The target is a bacterial ricin B lectin domain-containing protein, or possibly one domain of it: MKPFFILAVAFLSTTSTVVQSAETENIAEVMLAASLDESRGYCLDIAGGKGALAPIERGLQAHTCYNYTGEILEDQGFDLSLISKGVFRISYFDVCMSASSLEQNASLQLEECNSSETQQFELKDNGQLSLNGAPNLCVTVDGENKKEGRGGTPVHVMRPVSLQLCDDSKSDYQQWIIKSL

The starting binder is a 124-residue nanobody, numbered sequentially along its chain: QVKLEESGGGSVQTGGSLRLTCAASGRTPIPRDMGWFRQAPGKEREFVSGINRSGRRKGYADSVKGRFTISRDNAKNTVDLQMNSLKPEDTAIYYCAASEKSRTLDNEKYYPYWGQGTQVTVSS

Predicted complex (target, then binder):
Amino acid sequence: MKPFFILAVAFLSTTSTVVQSAETENIAEVMLAASLDESRGYCLDIAGGKGALAPIERGLQAHTCYNYTGEILEDQGFDLSLISKGVFRISYFDVCMSASSLEQNASLQLEECNSSETQQFELKDNGQLSLNGAPNLCVTVDGENKKEGRGGTPVHVMRPVSLQLCDDSKSDYQQWIIKSL
Amino acid sequence: QVKLEESGGGSVQTGGSLRLTCAASGRTPIPRDMGWFRQAPGKEREFVSGINRSGRRKGYADSVKGRFTISRDNAKNTVDLQMNSLKPEDTAIYYCAASEKSRTLDNEKYYPYWGQGTQVTVSS
């Protein structure tokens, strides 16, 4: 009688349970309504982004939007639930868009969220994004100064943003839409 | 006032693992940003890892990416650093740091609160 050795190699397929965080927040891009020179659009973005290590003290710029990839990048992800209340919080970083002053040419900074008039904005029906503390000032993309980034195909582009007088003749630079996925 | 206390340091061989814990105490609100920094003999203190209040934003120094994992438990008011695949170069005093504000995670200037440090020694 010959012993039959059946080597049953049981491959235990360990399915890694991906613990998907229940913290996929309801986020949106704040996108310039006009394309300008960038068919992928311009979105409010943390300047000098490095993912979780982004230098948030540099504030906001306009940068090629990421929705064309099927995702919203953390540097461009605003809390959709707060926008209707005039608050522009970047959820991943837990900071709010804040005017550096109530004056023309003020930069858009990222600060701890508070109730100040420098952090309260109104997205008007015509797409203008005005500062409640200075309602004649609108979030405005620079029409002259463009830089190329290091990534993207085609390469991504960025432009400065600032508060400028609200001006219907500048609608291509001052009108914004909220773009969710 | 936030008081920070590190634990879990010690000696391990190359390829080993350690888990550091930082416990925050006091009557202040839960710290917003928390981080780990380290200082090896004869070197300046350097960023290791940082985490925001929700735990969603996690940052790592390039030298530790893929080997170290930061996490926090806000119910226990703790932050943990799981250190895997340890190398002799990871030998340092590890400091916990905390801030009441959301800032850039890897800039030690933004952390007003610091622990006393815990020694990690990785032998070959």
């Amino acid at each position: 009688m010959k012993p039959f050795f059946i080597l049953a190699v049981a491959f235990l397929s360990t399915t890694s349970t991906v613990v998907q965080s229940a913290e996929t927040e309801n986020i949106a891009e704040v996108m310039l309504a006009a394309s300008l020179d960038e068919s992928r659009g311009y979105c409010l973005d943390i300047a000098g982004g490095k993912g979780a290590l982004a230098p948030i003290e540099r504030g906001l710029q306009a940068h090629t939007c990421y929705n064309y990839t099927g995702e919203i990048l953390e540097d461009q992800g605003f809390d959709l639930s707060l926008i209707s209340k005039g608050v522009f919080r970047i959820s991943y970083f837990d900071v709010c868009m804040s005017a550096s002053s109530l004056e023309q040419n003020a930069s858009l900074q990222l600060e701890e969220c508070n109730s100040s008039e420098t952090q309260q904005f109104e997205l008007k029906d015509n797409g203008q994004l005005s500062l409640n503390g200075a309602p004649n000032l609108c979030v405005t993309v620079d029409g002259e100064n463009k830089k190329e980034g290091r990534g993207g195909t085609p390469v991504h582009v960025m432009r400065p943003v600032s508060l400028q007088l609200c001006d219907d003749s500048k609608s291509d630079y001052q009108q914004w839409i909220i773009k969710s996925l | 006032q936030v008081k920070l206390e590190e634990s879990g340091g010690g000696s391990v061989q190359t390829g080993g693992s350690l888990r550091l814990t930082c416990a925050a105490s006091g009557r202040t609100p839960i710290p917003r940003d928390m981080g780990w920094f380290r200082q090896a003999p004869g070197k300046e203190r350097e960023f290791v890892s940082g985490i925001n209040r929700s735990g969603r934003r996690k940052g790592y120094a390039d030298s530790v990416k893929g080997r170290f994992t930061i996490s926090r438990d806000n119910a226990k008011n703790t932050v943990d650093l799981q250190m895997n695949s340890l190398k002799p170069e990871d030998t340092a005093i590890y400091y916990c740091a905390a801030s009441e504000k959301s800032r850039t995670l890897d800039n030690e200037k933004y952390y007003p609160y610091w622990g006393q440090g815990t020694q990690v020694t990785v032998s070959s």

The site combines the target's loop residues Ala52, Leu53, Asp94 and Glu112 with helical Glu23, Ile56, Glu57, Tyr92 and Phe93. The binder meets it through all three complementarity-determining regions (CDRs) and framework Phe47. Every structure and binding outcome here is a computational prediction, with no affinity measurement behind it. Each variant is made from and compared with the template, the best design so far.

K58Y/E100D/D106E/Y110F gives a large predicted loss. In the binder, Lys58 (CDR2) grazes target Ala52 and Tyr92, while in CDR3 Glu100 has no steady partner, Asp106 rests on target Leu53 and Tyr110 on target Glu57. The variant cannot be placed reliably, and no single replacement can be blamed.

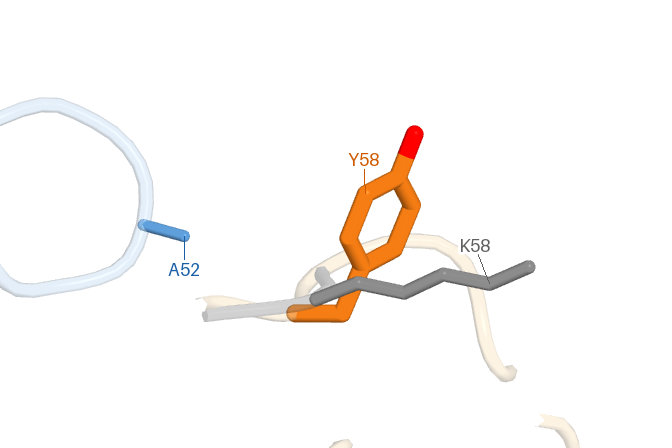
K58Y near target Ala52, overlaid on the template's pose, with the old side chain gray, the new one orange and target residues blue. These views use one predicted model apiece and draw its polar contacts as dashes; the text counts only contacts that most of the models share.

R56G, in CDR2, is predicted to be very harmful. The arginine lies against target Glu23, and with glycine no dependable pose emerges. Removing the side chain may cost useful packing, or glycine may leave the loop too flexible.

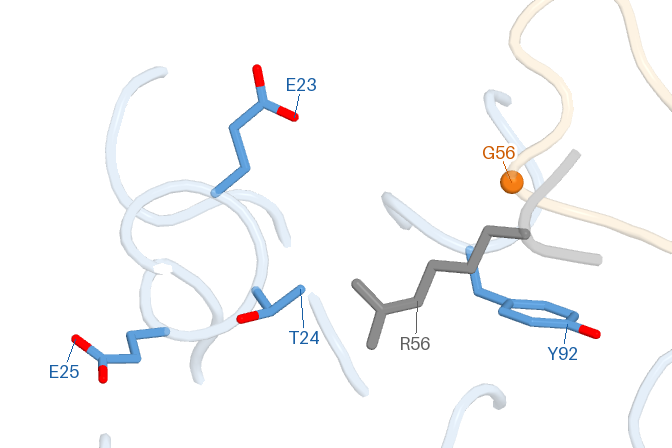
R56G with target Glu23, Thr24, Glu25 and Tyr92.

A large predicted gain follows from S54T, also in CDR2. Serine only brushes target Glu23, whereas threonine packs against target Asp94. Binder Arg57 gains a hydrogen bond to the target's Ala54 backbone and contact with its Ile56. The added methyl group may settle the loop, outweighing a lost bond from binder Thr104 to the Ile56 backbone and the approach of binder Arg53 to like-charged target Arg89. This variant becomes the template.

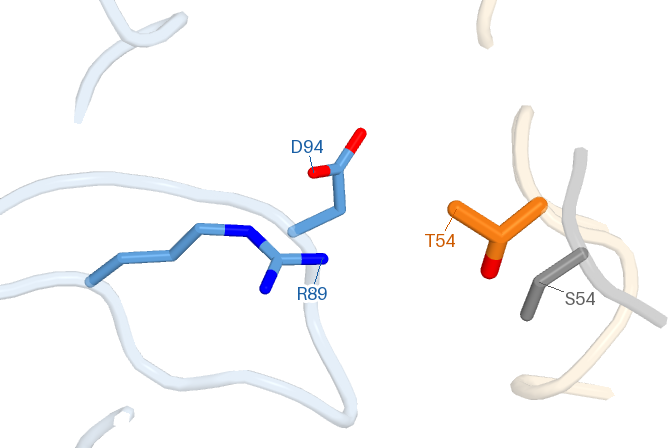
S54T with target Arg89 and Asp94.

R32S/E100S/R103K/D106F brings a large predicted loss. In CDR1, Arg32 forms a salt bridge and a backbone hydrogen bond with target Asp94; serine bonds to target Glu112 instead. In CDR3, Lys103 lies against target Glu57 without the arginine's salt bridges to Glu111 and Glu112, Phe106 scarcely reaches target Leu53, and Ser100 has no steady contact. The pose shifts, pulling binder Phe47 off Leu53. Lost charge pairing is a plausible cause, although binder Arg53 picks up a bridge to Glu112.

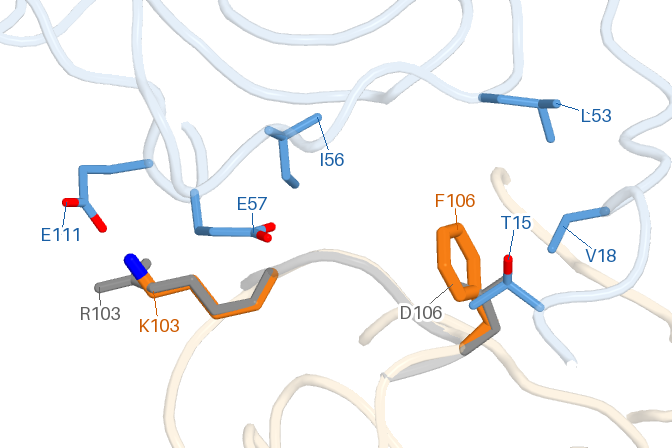
R103K/D106F with target Leu53, Ile56, Glu57 and Glu111, the template overlaid on the variant's pose.

R57K/G59K/S102P/Y110N is predicted to be severely harmful. Binder Arg57 (CDR2) bonds to the target backbone at Ala52 and Ala54, and lysine offers fewer hydrogen-bond donors. Nearby Gly59 skims target Ala52 and Leu53. In CDR3, proline could disturb the backbone bond from Ser102 to target Glu112, and asparagine removes the ring resting on target Glu57. No credible pose remains to separate these effects.

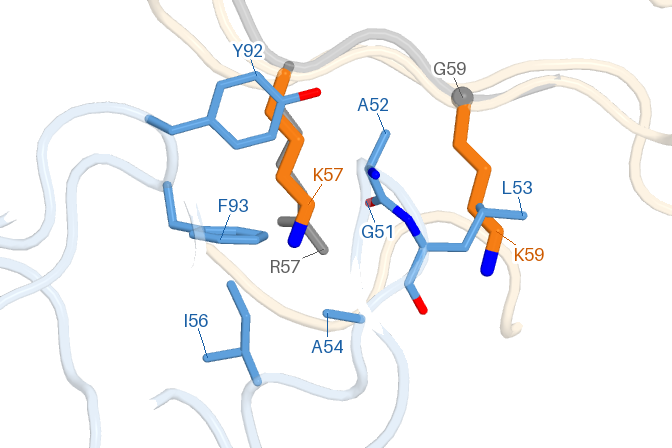
R57K/G59K overlaid on the template's pose, with target Ala52, Leu53, Ala54, Ile56, Tyr92 and Phe93.

D106G, in CDR3, yields a predicted gain. Aspartate presses on target Leu53, which glycine hardly contacts. Removing a carboxylate from beside a hydrophobic residue, on an otherwise acidic site, may be the benefit. Elsewhere in the binder, Arg56 gains a hydrogen bond to target Ser91, Arg53 escapes target Arg89 and Lys101 leaves target Glu112. The replacement is carried forward.

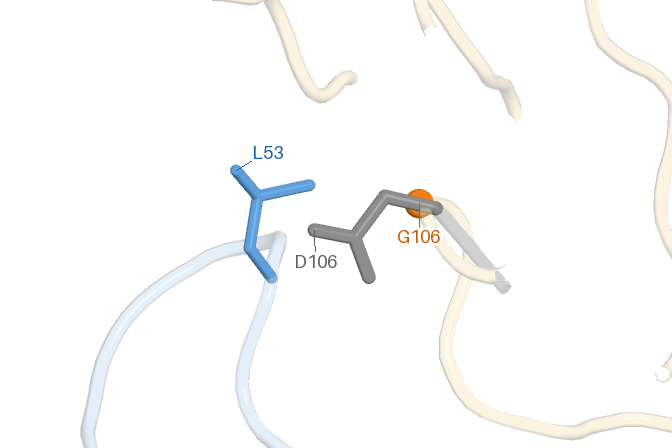
D106G beside target Leu53.

For R53Y/R56M/T104R/L105F, the result is a large predicted loss. The CDR2 replacements remove the charges that pair Arg53 with target Asp94 and Arg56 with target Glu25. In CDR3, bulkier residues replace Thr104, which hydrogen-bonds to target Glu57, and Leu105, which grazes target Ala52 and Leu53. Lost pairing and crowding could both contribute, but the variant has no reliable pose to inspect.

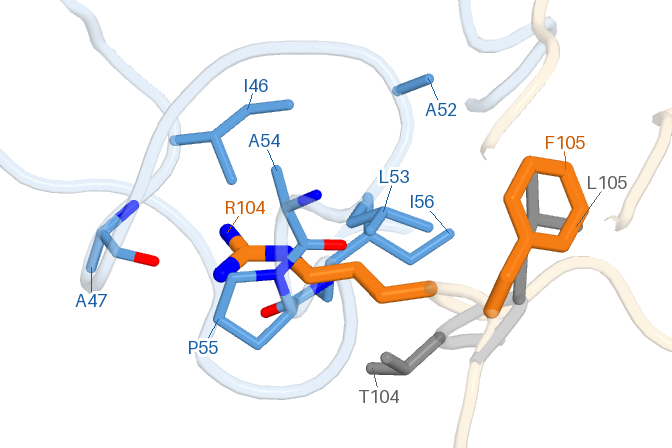
T104R/L105F overlaid on the template's pose, with target Ala52, Leu53, Ala54, Pro55 and Ile56.

R56K/S99A/Y110F/P112N is predicted to be helpful. Binder Lys56 touches the target only lightly, giving up the arginine's salt bridge to Glu25, hydrogen bond to Ser91 and packing on Tyr92. Binder Phe110 stays against target Glu57 without tyrosine's hydrogen bond, and CDR3 positions 99 and 112 have no steady contact before or after. Binder Arg103 gains packing on Glu57 but loses its bridge to target Glu112. These contacts do not explain the improvement, and all four replacements enter the template together.

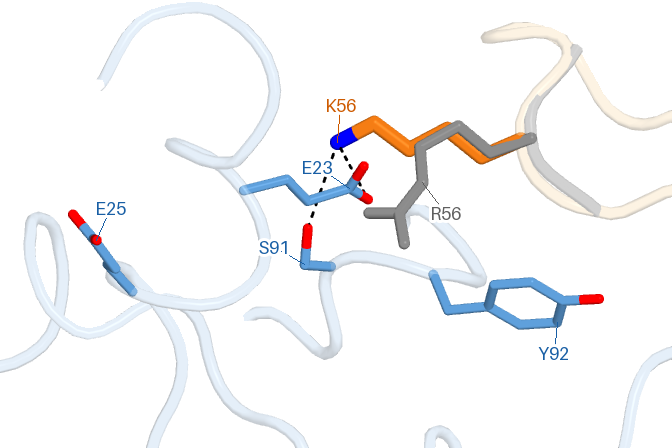
R56K with target Glu23, Glu25, Ser91 and Tyr92.

N52D/R53Y/R103E/T104A produces a large predicted loss. In the template, Asn52 (CDR2) bonds to the backbone of target Tyr92, Arg53 pairs with target Asp94, Arg103 with target Glu111, and Thr104 bonds to target Glu57. The replacements strip away hydrogen-bond donors and add negative charge facing an acidic surface, which may together be why no convincing pose forms.

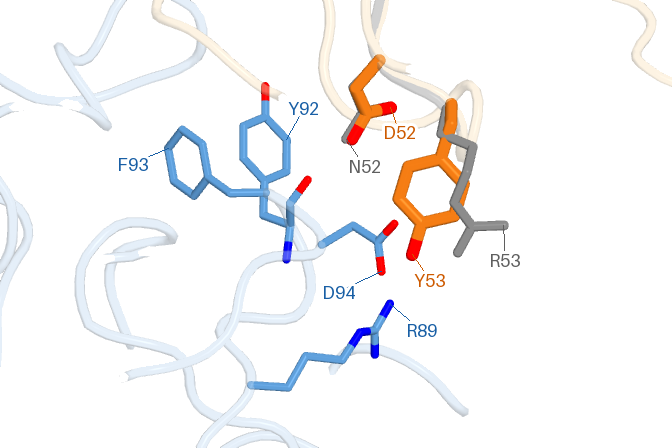
N52D/R53Y overlaid on the template's pose, with target Arg89, Tyr92, Phe93 and Asp94.

R57E alone is predicted to be very harmful. Besides bonding to the target backbone, this CDR2 arginine lies against target Ala52, Ile56, Tyr92 and Phe93. Glutamate is shorter, oppositely charged and unable to donate hydrogen bonds to backbone carbonyls, which probably accounts for the lack of a trustworthy pose.

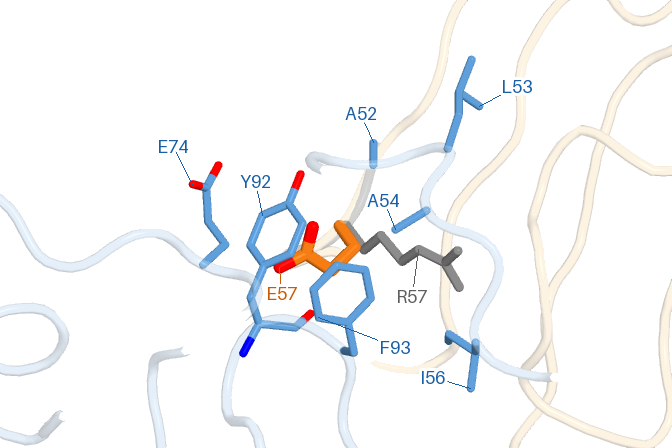
R57E overlaid on the template's pose, with target Ala52, Ala54, Ile56, Glu74, Tyr92 and Phe93.

With G59S comes a large predicted loss. The CDR2 glycine makes only glancing contact with target Ala52 and Leu53, yet the serine variant cannot be positioned with confidence. There may be no room for a side chain, or the binder's backbone may need glycine's flexibility. Either would fit the earlier variant carrying G59K.

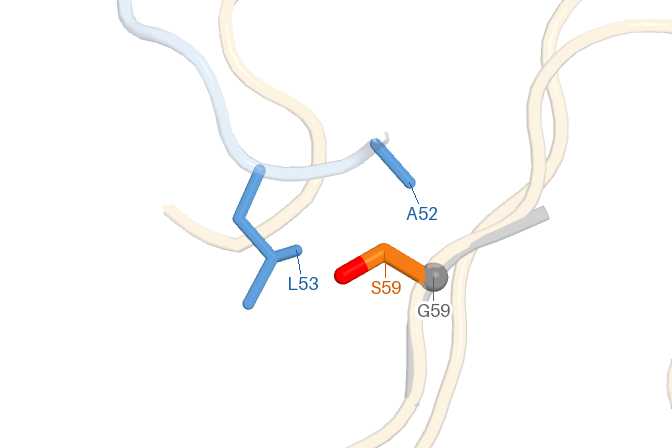
G59S overlaid on the template's pose, with target Ala52 and Leu53.

K56I is predicted to be harmless, without offering an advantage. Isoleucine packs against target Glu23 and Tyr92, which lysine only brushes. Positive charge therefore seems dispensable at this CDR2 position, and the earlier result with glycine more likely reflects the absence of a side chain. The template keeps lysine.

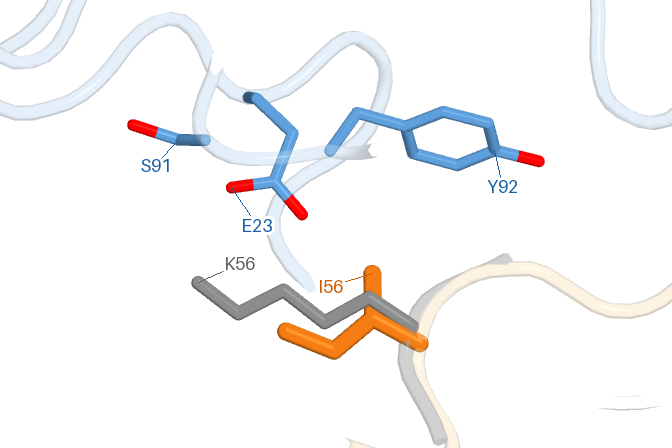
K56I with target Glu23, Ser91 and Tyr92.

R57I leads to a large predicted loss, leaving the pose unresolved. Isoleucine is hydrophobic, as target Ile56 and Phe93 might seem to invite, but it cannot reproduce the arginine's bonds to the target's Ala52 and Ala54 backbone. Together with the glutamate variant, and less directly the lysine one, this suggests a need for both arginine's reach and its guanidinium group.

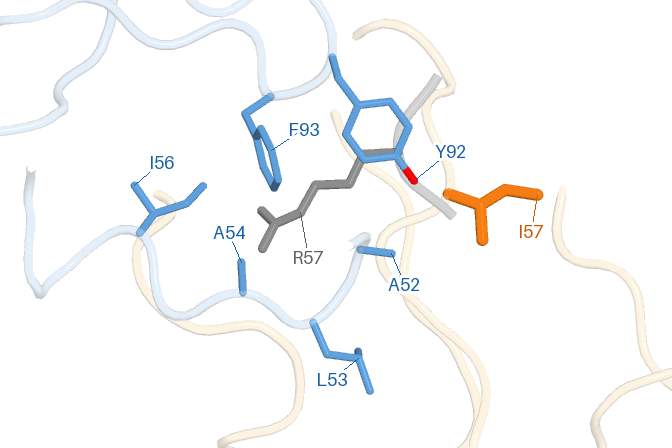
R57I overlaid on the template's pose, with target Ala52, Ala54, Ile56, Tyr92 and Phe93.

T104S leaves predicted binding essentially unchanged. Serine preserves both the backbone and side-chain hydrogen bonding from this CDR3 position to target Glu57, so the hydroxyl appears to matter more than the methyl group. The template retains threonine.

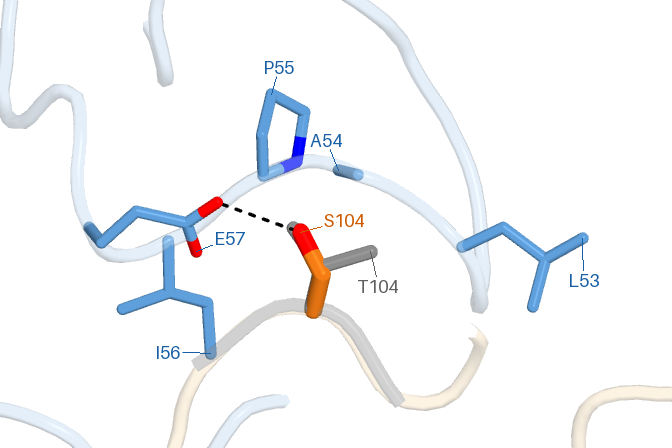
T104S with target Pro55, Ile56 and Glu57.

S102N, in CDR3, is predicted to be strongly harmful. Serine lightly touches target Ile56, Phe93 and Val95, whereas asparagine bonds to the target backbone at Phe93 and Asp94 and packs on its Glu112. Binder Thr104 also regains its bond to the Ile56 backbone. However, binder Arg32 loses its hold on both Asp94 and Glu112. The larger side chain seems to displace a more valuable partner.

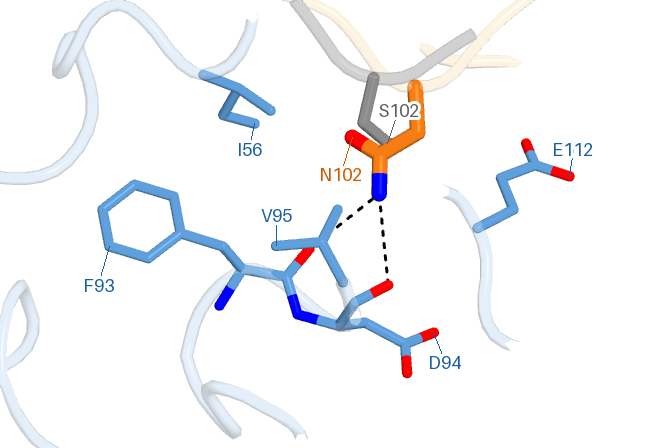
S102N with target Ile56, Phe93, Asp94, Val95 and Glu112.

The best design overall carries S54T/R56K/S99A/D106G/Y110F/P112N, with a confidently modelled interface and a large predicted gain over the start: QVKLEESGGGSVQTGGSLRLTCAASGRTPIPRDMGWFRQAPGKEREFVSGINRTGKRKGYADSVKGRFTISRDNAKNTVDLQMNSLKPEDTAIYYCAAAEKSRTLGNEKFYNYWGQGTQVTVSS

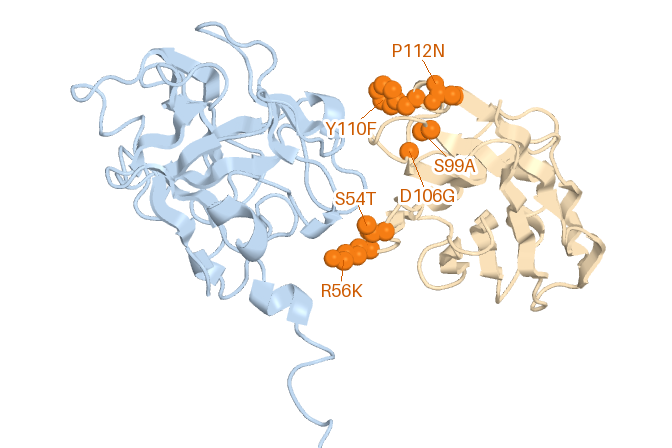
The final complex, with the target pale blue, the binder pale orange and side chains that differ from the start as orange spheres.

The predictions favor a binder with arginine at position 57, bonding to the target's Ala52 and Ala54 backbone while lying against its Ile56, Tyr92 and Phe93. They also favor positive charge facing the acidic residues, with binder Arg32 and Arg53 at target Asp94 and binder Arg103 at target Glu111, although none of these three is replaced alone. Binder Asn52 bonds to the target's Tyr92 backbone and binder Phe47 covers target Leu53, while a small hydroxyl residue at position 104 and an aromatic ring at 110 meet target Glu57.

Elsewhere in the binder, the predictions prefer threonine to serine at 54 and glycine to aspartate at 106, and accept lysine or isoleucine at 56. They argue against glycine at 56, a side chain at 59, any tested substitute for Arg57, and enlarging Ser102 to gain hydrogen bonds at the expense of Arg32.